Interviewer: The target is a DUF4180 domain-containing protein from Bacteroidota: MEIKYIPSRQGQIAEITGENVFIQNQDDALNLMMNCLYGGADKLILHQTNIIPDFFNLRTKLAGDILQKFSNYQARLAIVGDFSIYNSKSLHDFIRESNRTKHINFVNTREEALELFGGLH

The starting nanobody, numbered sequentially like the target, is: QLQLVESGGGLVQAGGSMRLSCAASGSSILYPVGWHRQAPGKQRELVAAIVRDMTGYDDSVKGRFTISRDNTKNTVYLQMNSLKVEDTAVYYCARGKRGGRGEFYWGQGTQVTVSS

Structure prediction before any mutation:
């Protein structure tokens, strides 16, 4: 797991990358969030491949729990991935509603996440 | 070497109040600090955090717990009011590592027991 700090118009962005699944439960997400906050970043970029697939199964409540925790601690999250691969209408409705806020956003590219967070090129 | 020392735990009746302290030595408390708790048979959970002027709370403690920092004493506090039996746990303060990968510096913990 590697954390890259990227300057933005307001504060810093933390992009988390690597080959493994780093986020298996809400405690993993909260620990990572706190580490990024300690590094000066209140905006996090995660990649779909680094998140346990159960996150995208709404019956597990994992997505809702993690999103609420980020909101509770005033941190923003962008998840980069291809979400069209899922056939669940409830998941797509959840993603659409989440994307209407500035708390947790699902985007298709790293560049979209950077633009959302005001990243400097 | 950074050390975090919690104090202020003990036995308290439900509805009571208690103030926990987290004193840092070997490094500044200006870093973000989180309070975690672990009840018997449960996983450790984050309950409050302070980052510069920003604070955040778990839903189970919002309105009852207040986190604060005194930079002159290099100490972070957790004021716990309206305590409930379900608040019984070992409370740990933790500080993240700069540029870390989800690792924290942990204190030894202080027991809080809320009796009915």
């Amino acid at each position: 797991m590697e954390i890259k700090y990227i300057p933005s118009r307001q504060g810093q962005i933390a992009e988390i990358t690597g080959e493994n699944v780093f986020i298996q439960n809400q405690d993993d997400a909260l620990n990572l969030m706190m580490n990024c906050l300690y590094g000066g970043a209140d905006k996090l970029i995660l990649h779909q491949t680094n998140i346990i697939p159960d996150f995208f199964n709404l019956r597990t409540k994992l997505a809702g729990d993690i999103l609420q925790k980020f909101s509770n601690y005033q941190a923003r999250l962008a998840i980069v991935g291809d979400f069209s691969i899922y056939n669940s209408k409830s998941l797509h409705d959840f993603i659409r509603e989440s994307n209407r806020t500035k708390h947790i956003n699902f985007v298709n590219t790293r560049e979209e996440a950077l633009e959302l967070f005001g990243g400097l090129h | 070497q950074l050390q975090l020392v919690e104090s202020g735990g003990g036995l308290v009746q439900a509805g009571g109040s208690m103030r926990l302290s987290c004193a840092a030595s070997g490094s500044s408390i200006l870093y973000p600090v989180g309070w975690h708790r672990q009840a018997p048979g449960k996983q450790r959970e984050l309950v409050a955090a302070i980052v510069r002027d920003m604070t955040g709370y778990d839903d189970s403690v919002k309105g009852r717990f207040t986190i604060s920092r005194d930079n002159t004493k290099n100490t972070v506090y957790l004021q716990m009011n309206s305590l409930k039996v379900e608040d019984t746990a070992v409370y740990y303060c933790a500080r993240g590592k700069r540029g870390g990968r989800g690792e924290f510096y942990w204190g030894q913990g202080t027991q809080v027991t809320v009796s009915s």

Designer: All the structures and binding effects we discuss are computed predictions, not measurements.

Interviewer: In the binder's CDR1, P32 rests against target Y38. What is the expected binding outcome of P32L?

Designer: Probably diminished binding, so the starting design remains our reference. No reliable pose emerges; leucine may be too bulky beside that tyrosine.

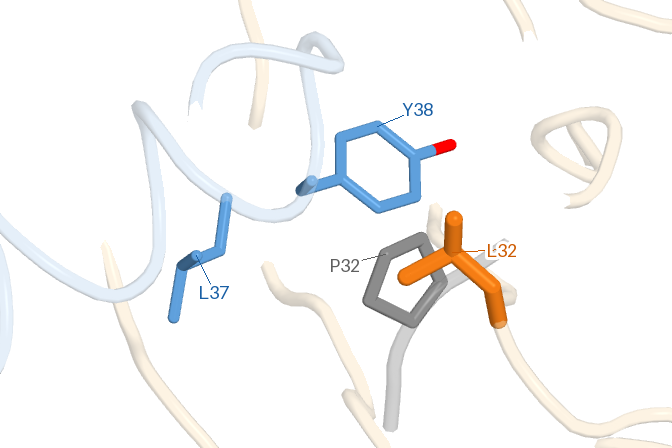
P32L beside target L37 and Y38, with the old side chain gray, the new one orange and target residues blue. Here and below, any dashes link polar atoms that lie close in one sampled model; the text counts only contacts that most of the models share.

Interviewer: P32W replaces the same proline, while G96D replaces a CDR3 glycine that grazes target Y38. Is predicted binding increased, decreased or unchanged?

Designer: Greatly decreased, with no dependable pose. Either larger side chain could crowd the tyrosine.

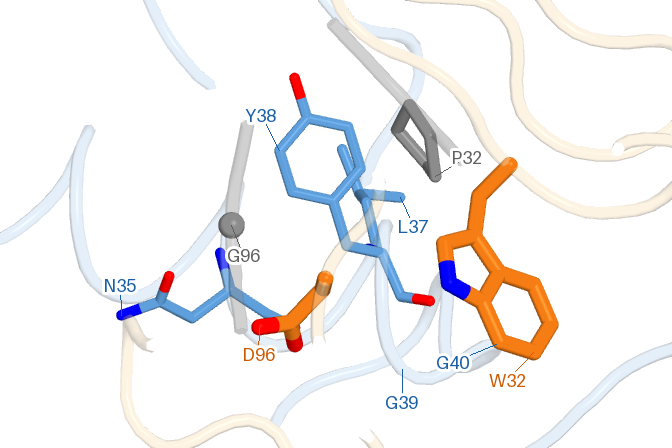
P32W and G96D near target N35, Y38 and G39.

Interviewer: P32G removes the proline ring lying against target Y38. If built, would this variant be expected to beat the reference?

Designer: Most likely, yes, and it becomes the reference. G32 only brushes the tyrosine, but binder R98 gains packing against target Y5 and a hydrogen bond to the target's G39 backbone. A smaller, more flexible residue may let the neighbouring loop settle closer.

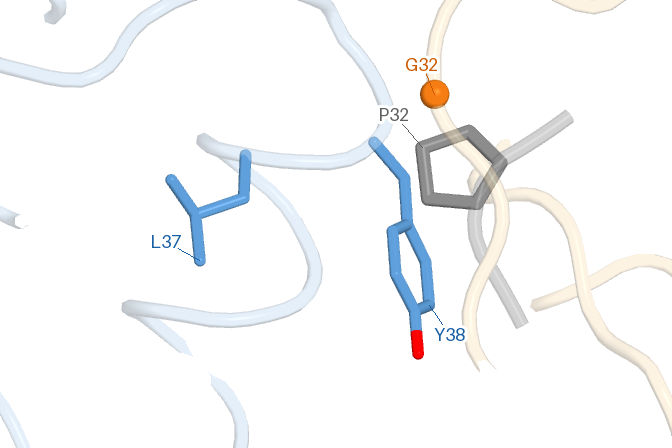
P32G beside target L37 and Y38.

Interviewer: G100 in CDR3 lightly touches target I3 and N35. Is G100R favourable or unfavourable for binding?

Designer: Neither; it is predicted to be neutral and is not kept. The backbones of binder R100 and G102 hydrogen-bond to target N35, while binder R101 bonds to the target's F22 backbone and forms a salt bridge with its D28. These polar contacts may only repay the cost of shedding water.

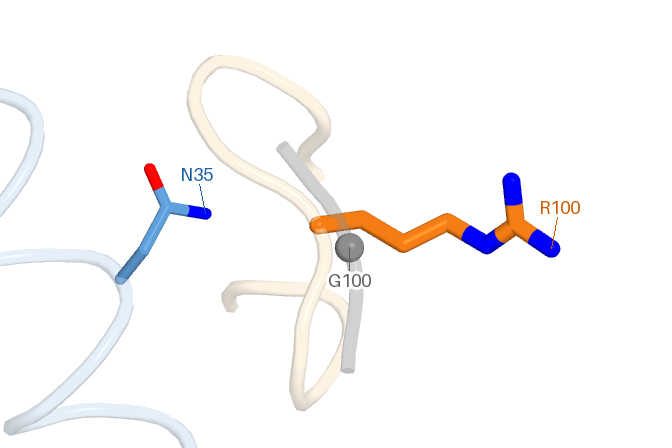
G100R beside target N35.

Interviewer: Binder S28 has no steady target contact, and G96 skims target N35 and Y38. Is the variant with S28T and G96R a poorer binder than the reference?

Designer: Yes, it is predicted to be far poorer, and its placement is uncertain. Arginine at the interface is the likelier cause, though the changes are not separated.

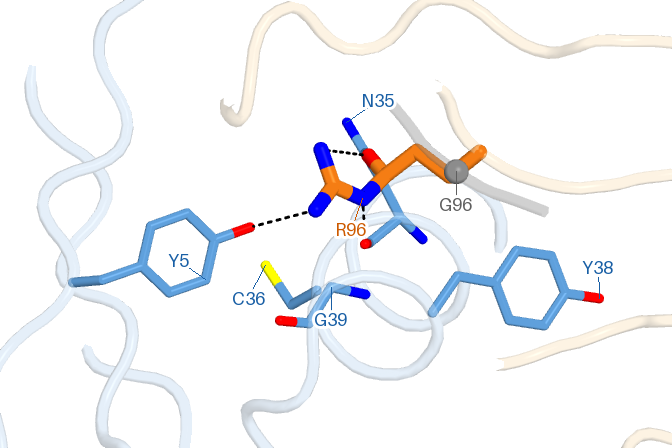
G96R near target Y5, N35 and Y38.

Interviewer: V33 in CDR1 brushes target Y38, and G56 in CDR2 brushes target N72 and Y73. What is expected from V33A with G56T?

Designer: Probably much diminished binding. No trustworthy pose is available, but alanine might weaken the loop's support, or threonine might not fit.

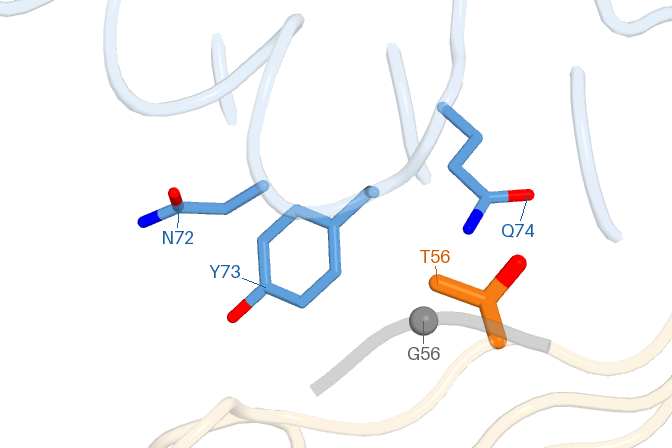
G56T beside target N72, Y73 and Q74.

Interviewer: M54 in CDR2 lies against target D42. How would you classify the effect of M54L?

Designer: Predicted binding is increased, so L54 joins G32 in the reference. Leucine keeps that contact and adds target Q74. Its branched, less flexible side chain may sit more snugly against these loop residues.

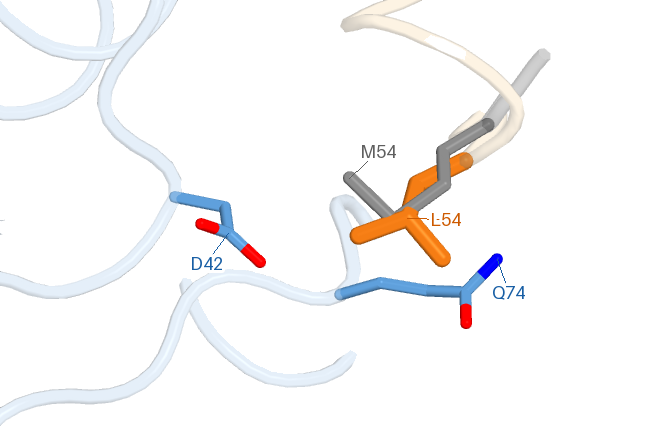
M54L beside target D42 and Q74.

Interviewer: In this reference, binder R98 only grazes target Q12 and G39. Would an R98H variant bind better?

Designer: Probably not; it is predicted to fall short. Histidine keeps those faint contacts, while binder L54 loses its packing with target D42. The local contacts do not explain the decline.

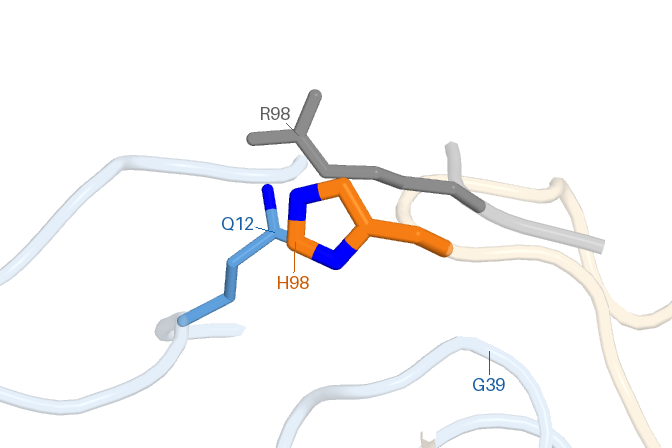
R98H near target Q12 and G39.

Interviewer: Binder G34 just reaches target Y38. Is G34Y favourable or unfavourable?

Designer: Strongly unfavourable, in the prediction. The new tyrosine packs against target M34 and hydrogen-bonds to the backbones of target M34 and Y38. Binder Y31 and R95 also engage target Y38, but that residue loses its hydrogen bond with binder H36 and its packing with binder F104. Binder L54 comes off target D42 too. The added ring seems to disrupt an arrangement worth more than the new contacts.

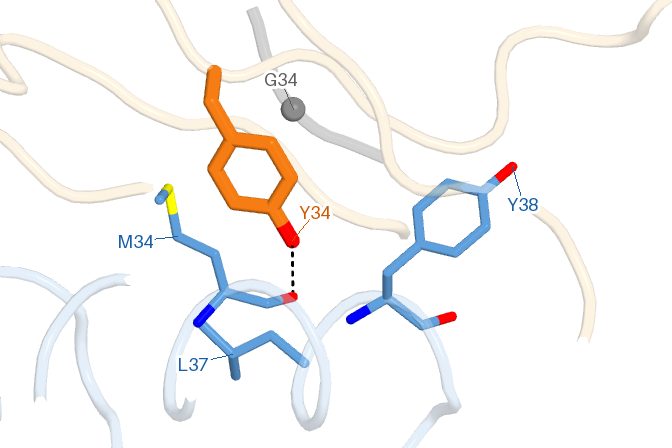
G34Y beside target M34, L37 and Y38.

Interviewer: Binder G56 skims target N72 and Y73, while G96 now shares a backbone-to-backbone hydrogen bond with target Y38. Do G56N and G96I make a poorer binder?

Designer: Yes, a far poorer one is predicted, without a convincing pose. Either glycine may allow a close approach that a side chain obstructs.

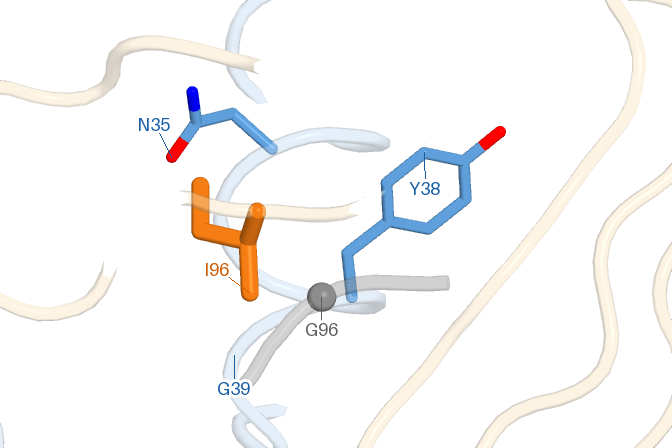
G96I near target N35, Y38 and G39.

Interviewer: Binder G32 lightly contacts target L37 and Y38. What is the expected outcome of G32Y?

Designer: Probably diminished binding. Tyrosine leans on target L37, but the binder adopts a different pose. As with proline and leucine, bulk here seems to interfere with seating.

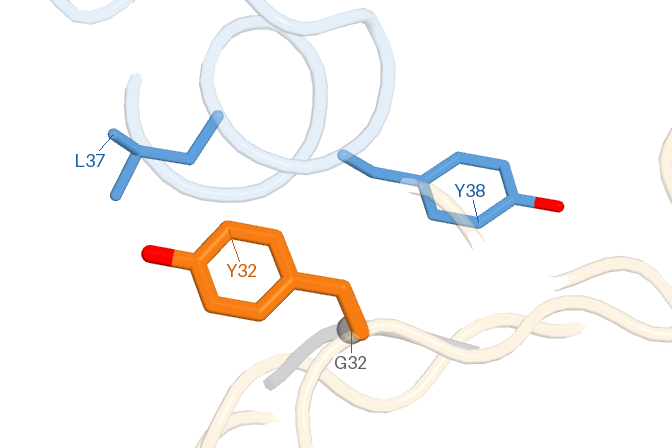
G32Y near target L37 and Y38, with the old binder laid onto the new pose.

Interviewer: G32S alters that same glycine, and G56L alters the one brushing target N72 and Y73. Is binding increased, decreased or unchanged?

Designer: Sharply decreased, by prediction, and no reliable pose results. Leucine adds more bulk, but serine's share of the loss is unknown.

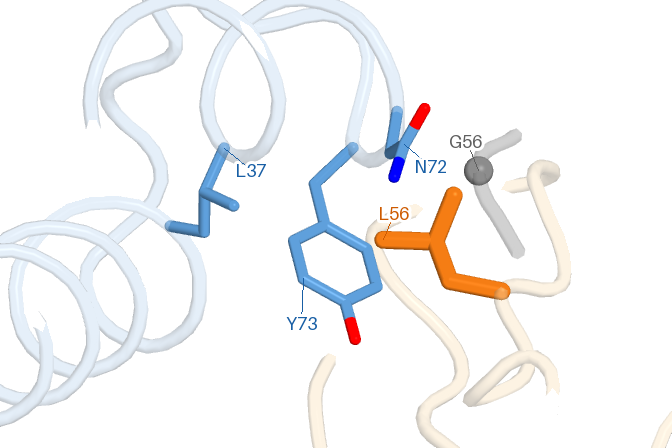
G56L near target L37, N72 and Y73.

Interviewer: F104 in CDR3 packs against target M34, N35 and Y38. If built, would F104H beat the reference?

Designer: Probably not; it is expected to fall far short. The pose shifts, and histidine retains only target Y38. A more polar ring may suit this largely hydrophobic patch of helix poorly.

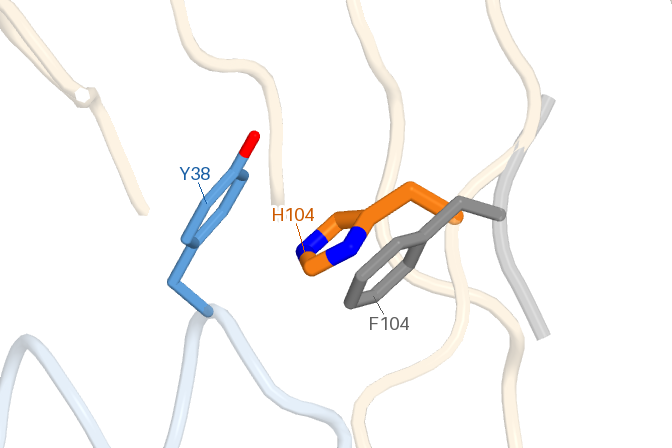
F104H beside target Y38, with the old binder laid onto the new pose.

Interviewer: Binder V33 grazes target Y38, and G96 bonds to that residue's backbone. Is V33N with G96R favourable or unfavourable?

Designer: Very unfavourable for predicted binding, with no settled pose. Asparagine could unsettle CDR1, or arginine could block the backbone's approach.

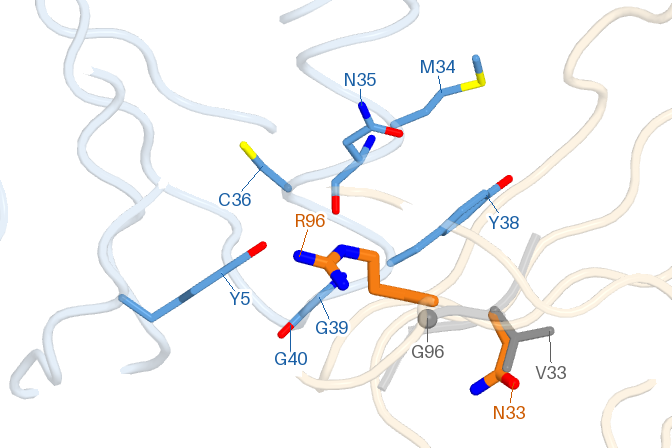
G96R and V33N near target N35, Y38 and G39, with the variant laid onto the earlier design's pose.

Interviewer: Binder A49 rests on target Y73, and R98 skims target Q12 and G39. Is the variant with A49V and R98N a poorer binder?

Designer: Yes, it is modelled as poorer. Valine reaches both target Y38 and Y73, and the backbone of binder L46 gains a hydrogen bond to the latter, but N98 has no steady contact. Losing arginine's reach may matter, as R98H also suggests, though valine could contribute.

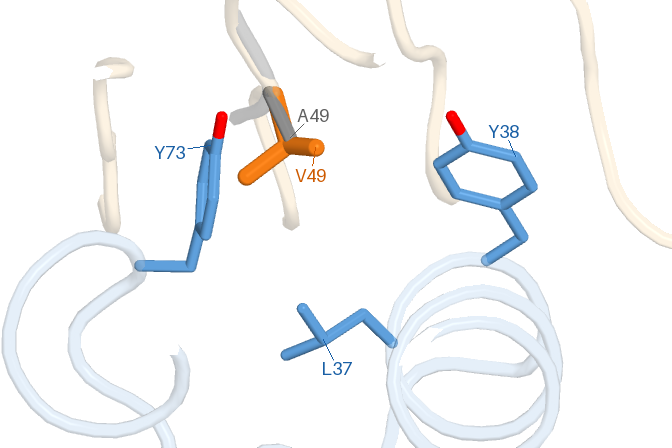
A49V near target L37, Y38 and Y73.

Interviewer: What is expected from G96F alone, replacing the glycine bonded to the target's Y38 backbone?

Designer: Probably much diminished binding, and no credible pose emerges. This isolates position 96 and, consistent with the paired changes, suggests there is little room for a side chain.

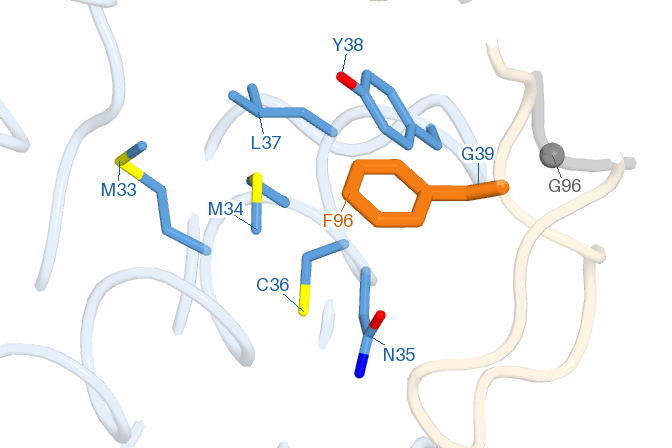
G96F near target N35, Y38 and G39, with the variant laid onto the earlier design's pose.

Interviewer: Binder R101 just reaches target E2, while F104 lies against target M34, N35 and Y38. How would you classify R101Y with F104L?

Designer: Predicted binding is increased, and both changes enter the reference. Y101 packs against target M1, I3, L32, N35 and C36, while L104 keeps only target Y38. That tyrosine gains a hydrogen bond with the binder's G34 backbone and packing with binder A94, and binder G99 pairs backbones with target G39. Covering a mostly hydrophobic patch with an aromatic ring plausibly helps, but neither change can be credited alone.

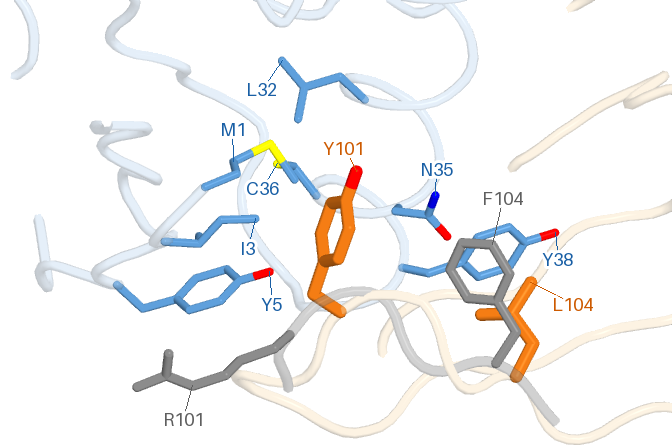
R101Y and F104L among target M1, I3, L32, N35, C36 and Y38.

Interviewer: Binder G56 still brushes target N72 and Y73. Would G56F alone beat this reference?

Designer: Probably not; its predicted binding falls far short, with no dependable pose. This stretch of CDR2 likely lies too close to the target to accept a side chain, which fits the paired changes here too.

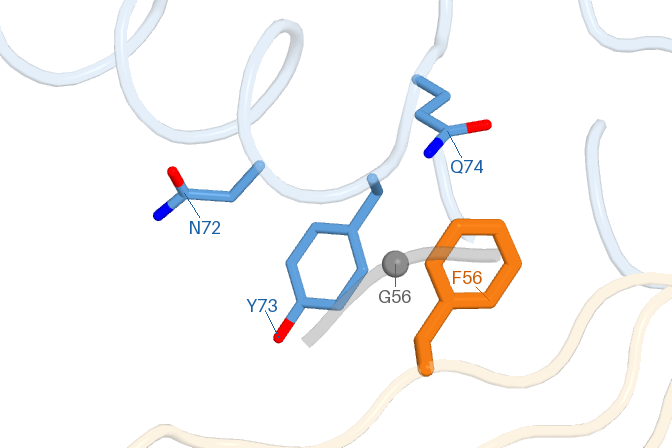
G56F beside target N72, Y73 and Q74.

Interviewer: G56I replaces that glycine, while V51G removes a side chain resting on target L37 and G40. Is the pair favourable or unfavourable?

Designer: Highly unfavourable, as computed, so the reference stands. The pose is uncertain; lost hydrophobic packing at 51 and crowding at 56 are both plausible.

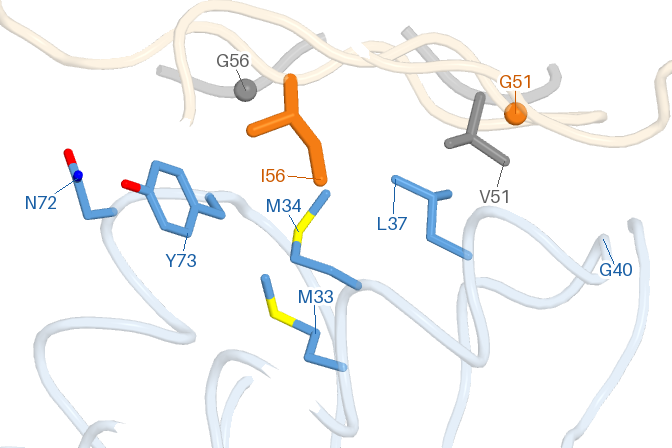
G56I and V51G near target L37, G40, N72 and Y73.

Interviewer: Which variant ranks best overall?

Designer: The one carrying P32G, M54L, R101Y and F104L. It is predicted to bind far better than the start, with a confidently modelled interface.

Its sequence is: QLQLVESGGGLVQAGGSMRLSCAASGSSILYGVGWHRQAPGKQRELVAAIVRDLTGYDDSVKGRFTISRDNTKNTVYLQMNSLKVEDTAVYYCARGKRGGYGELYWGQGTQVTVSS

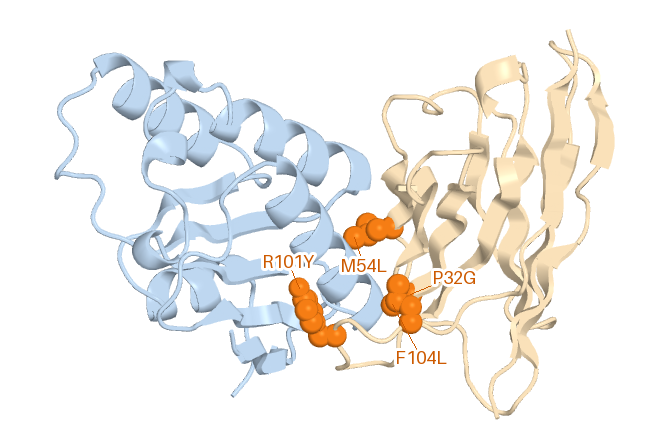
The final complex, with the target pale blue, the binder pale orange and side chains that differ from the start as orange spheres.

Interviewer: What does this target want from a binder?

Designer: The predictions favour a close fit around target Y38, with hydrogen bonds from binder H36 and the G34 backbone, and nonpolar packing from A94 and L104. They favour aromatic Y101 over the patch around target I3 and L32, at least alongside leucine at 104. Nearby, the backbones of binder G99 and G100 bond to target G39 and Y5, respectively.

Target N72, Y73 and Q74 provide another anchor. They hydrogen-bond to the backbones of binder T55, Y57 and D58, while the binder's polar D59 and K62 engage target N72. Aliphatic side chains suit the surrounding surface: binder L46 and A49 on target Y73, V51 on target L37, and L54 on target D42 and Q74.

The predictions also favour glycine at binder positions 32, 34, 56 and 96, and arginine at 98. They argue against bulk at those glycines, histidine at 98 or 104, and extra contacts gained by disturbing the fit around target Y38.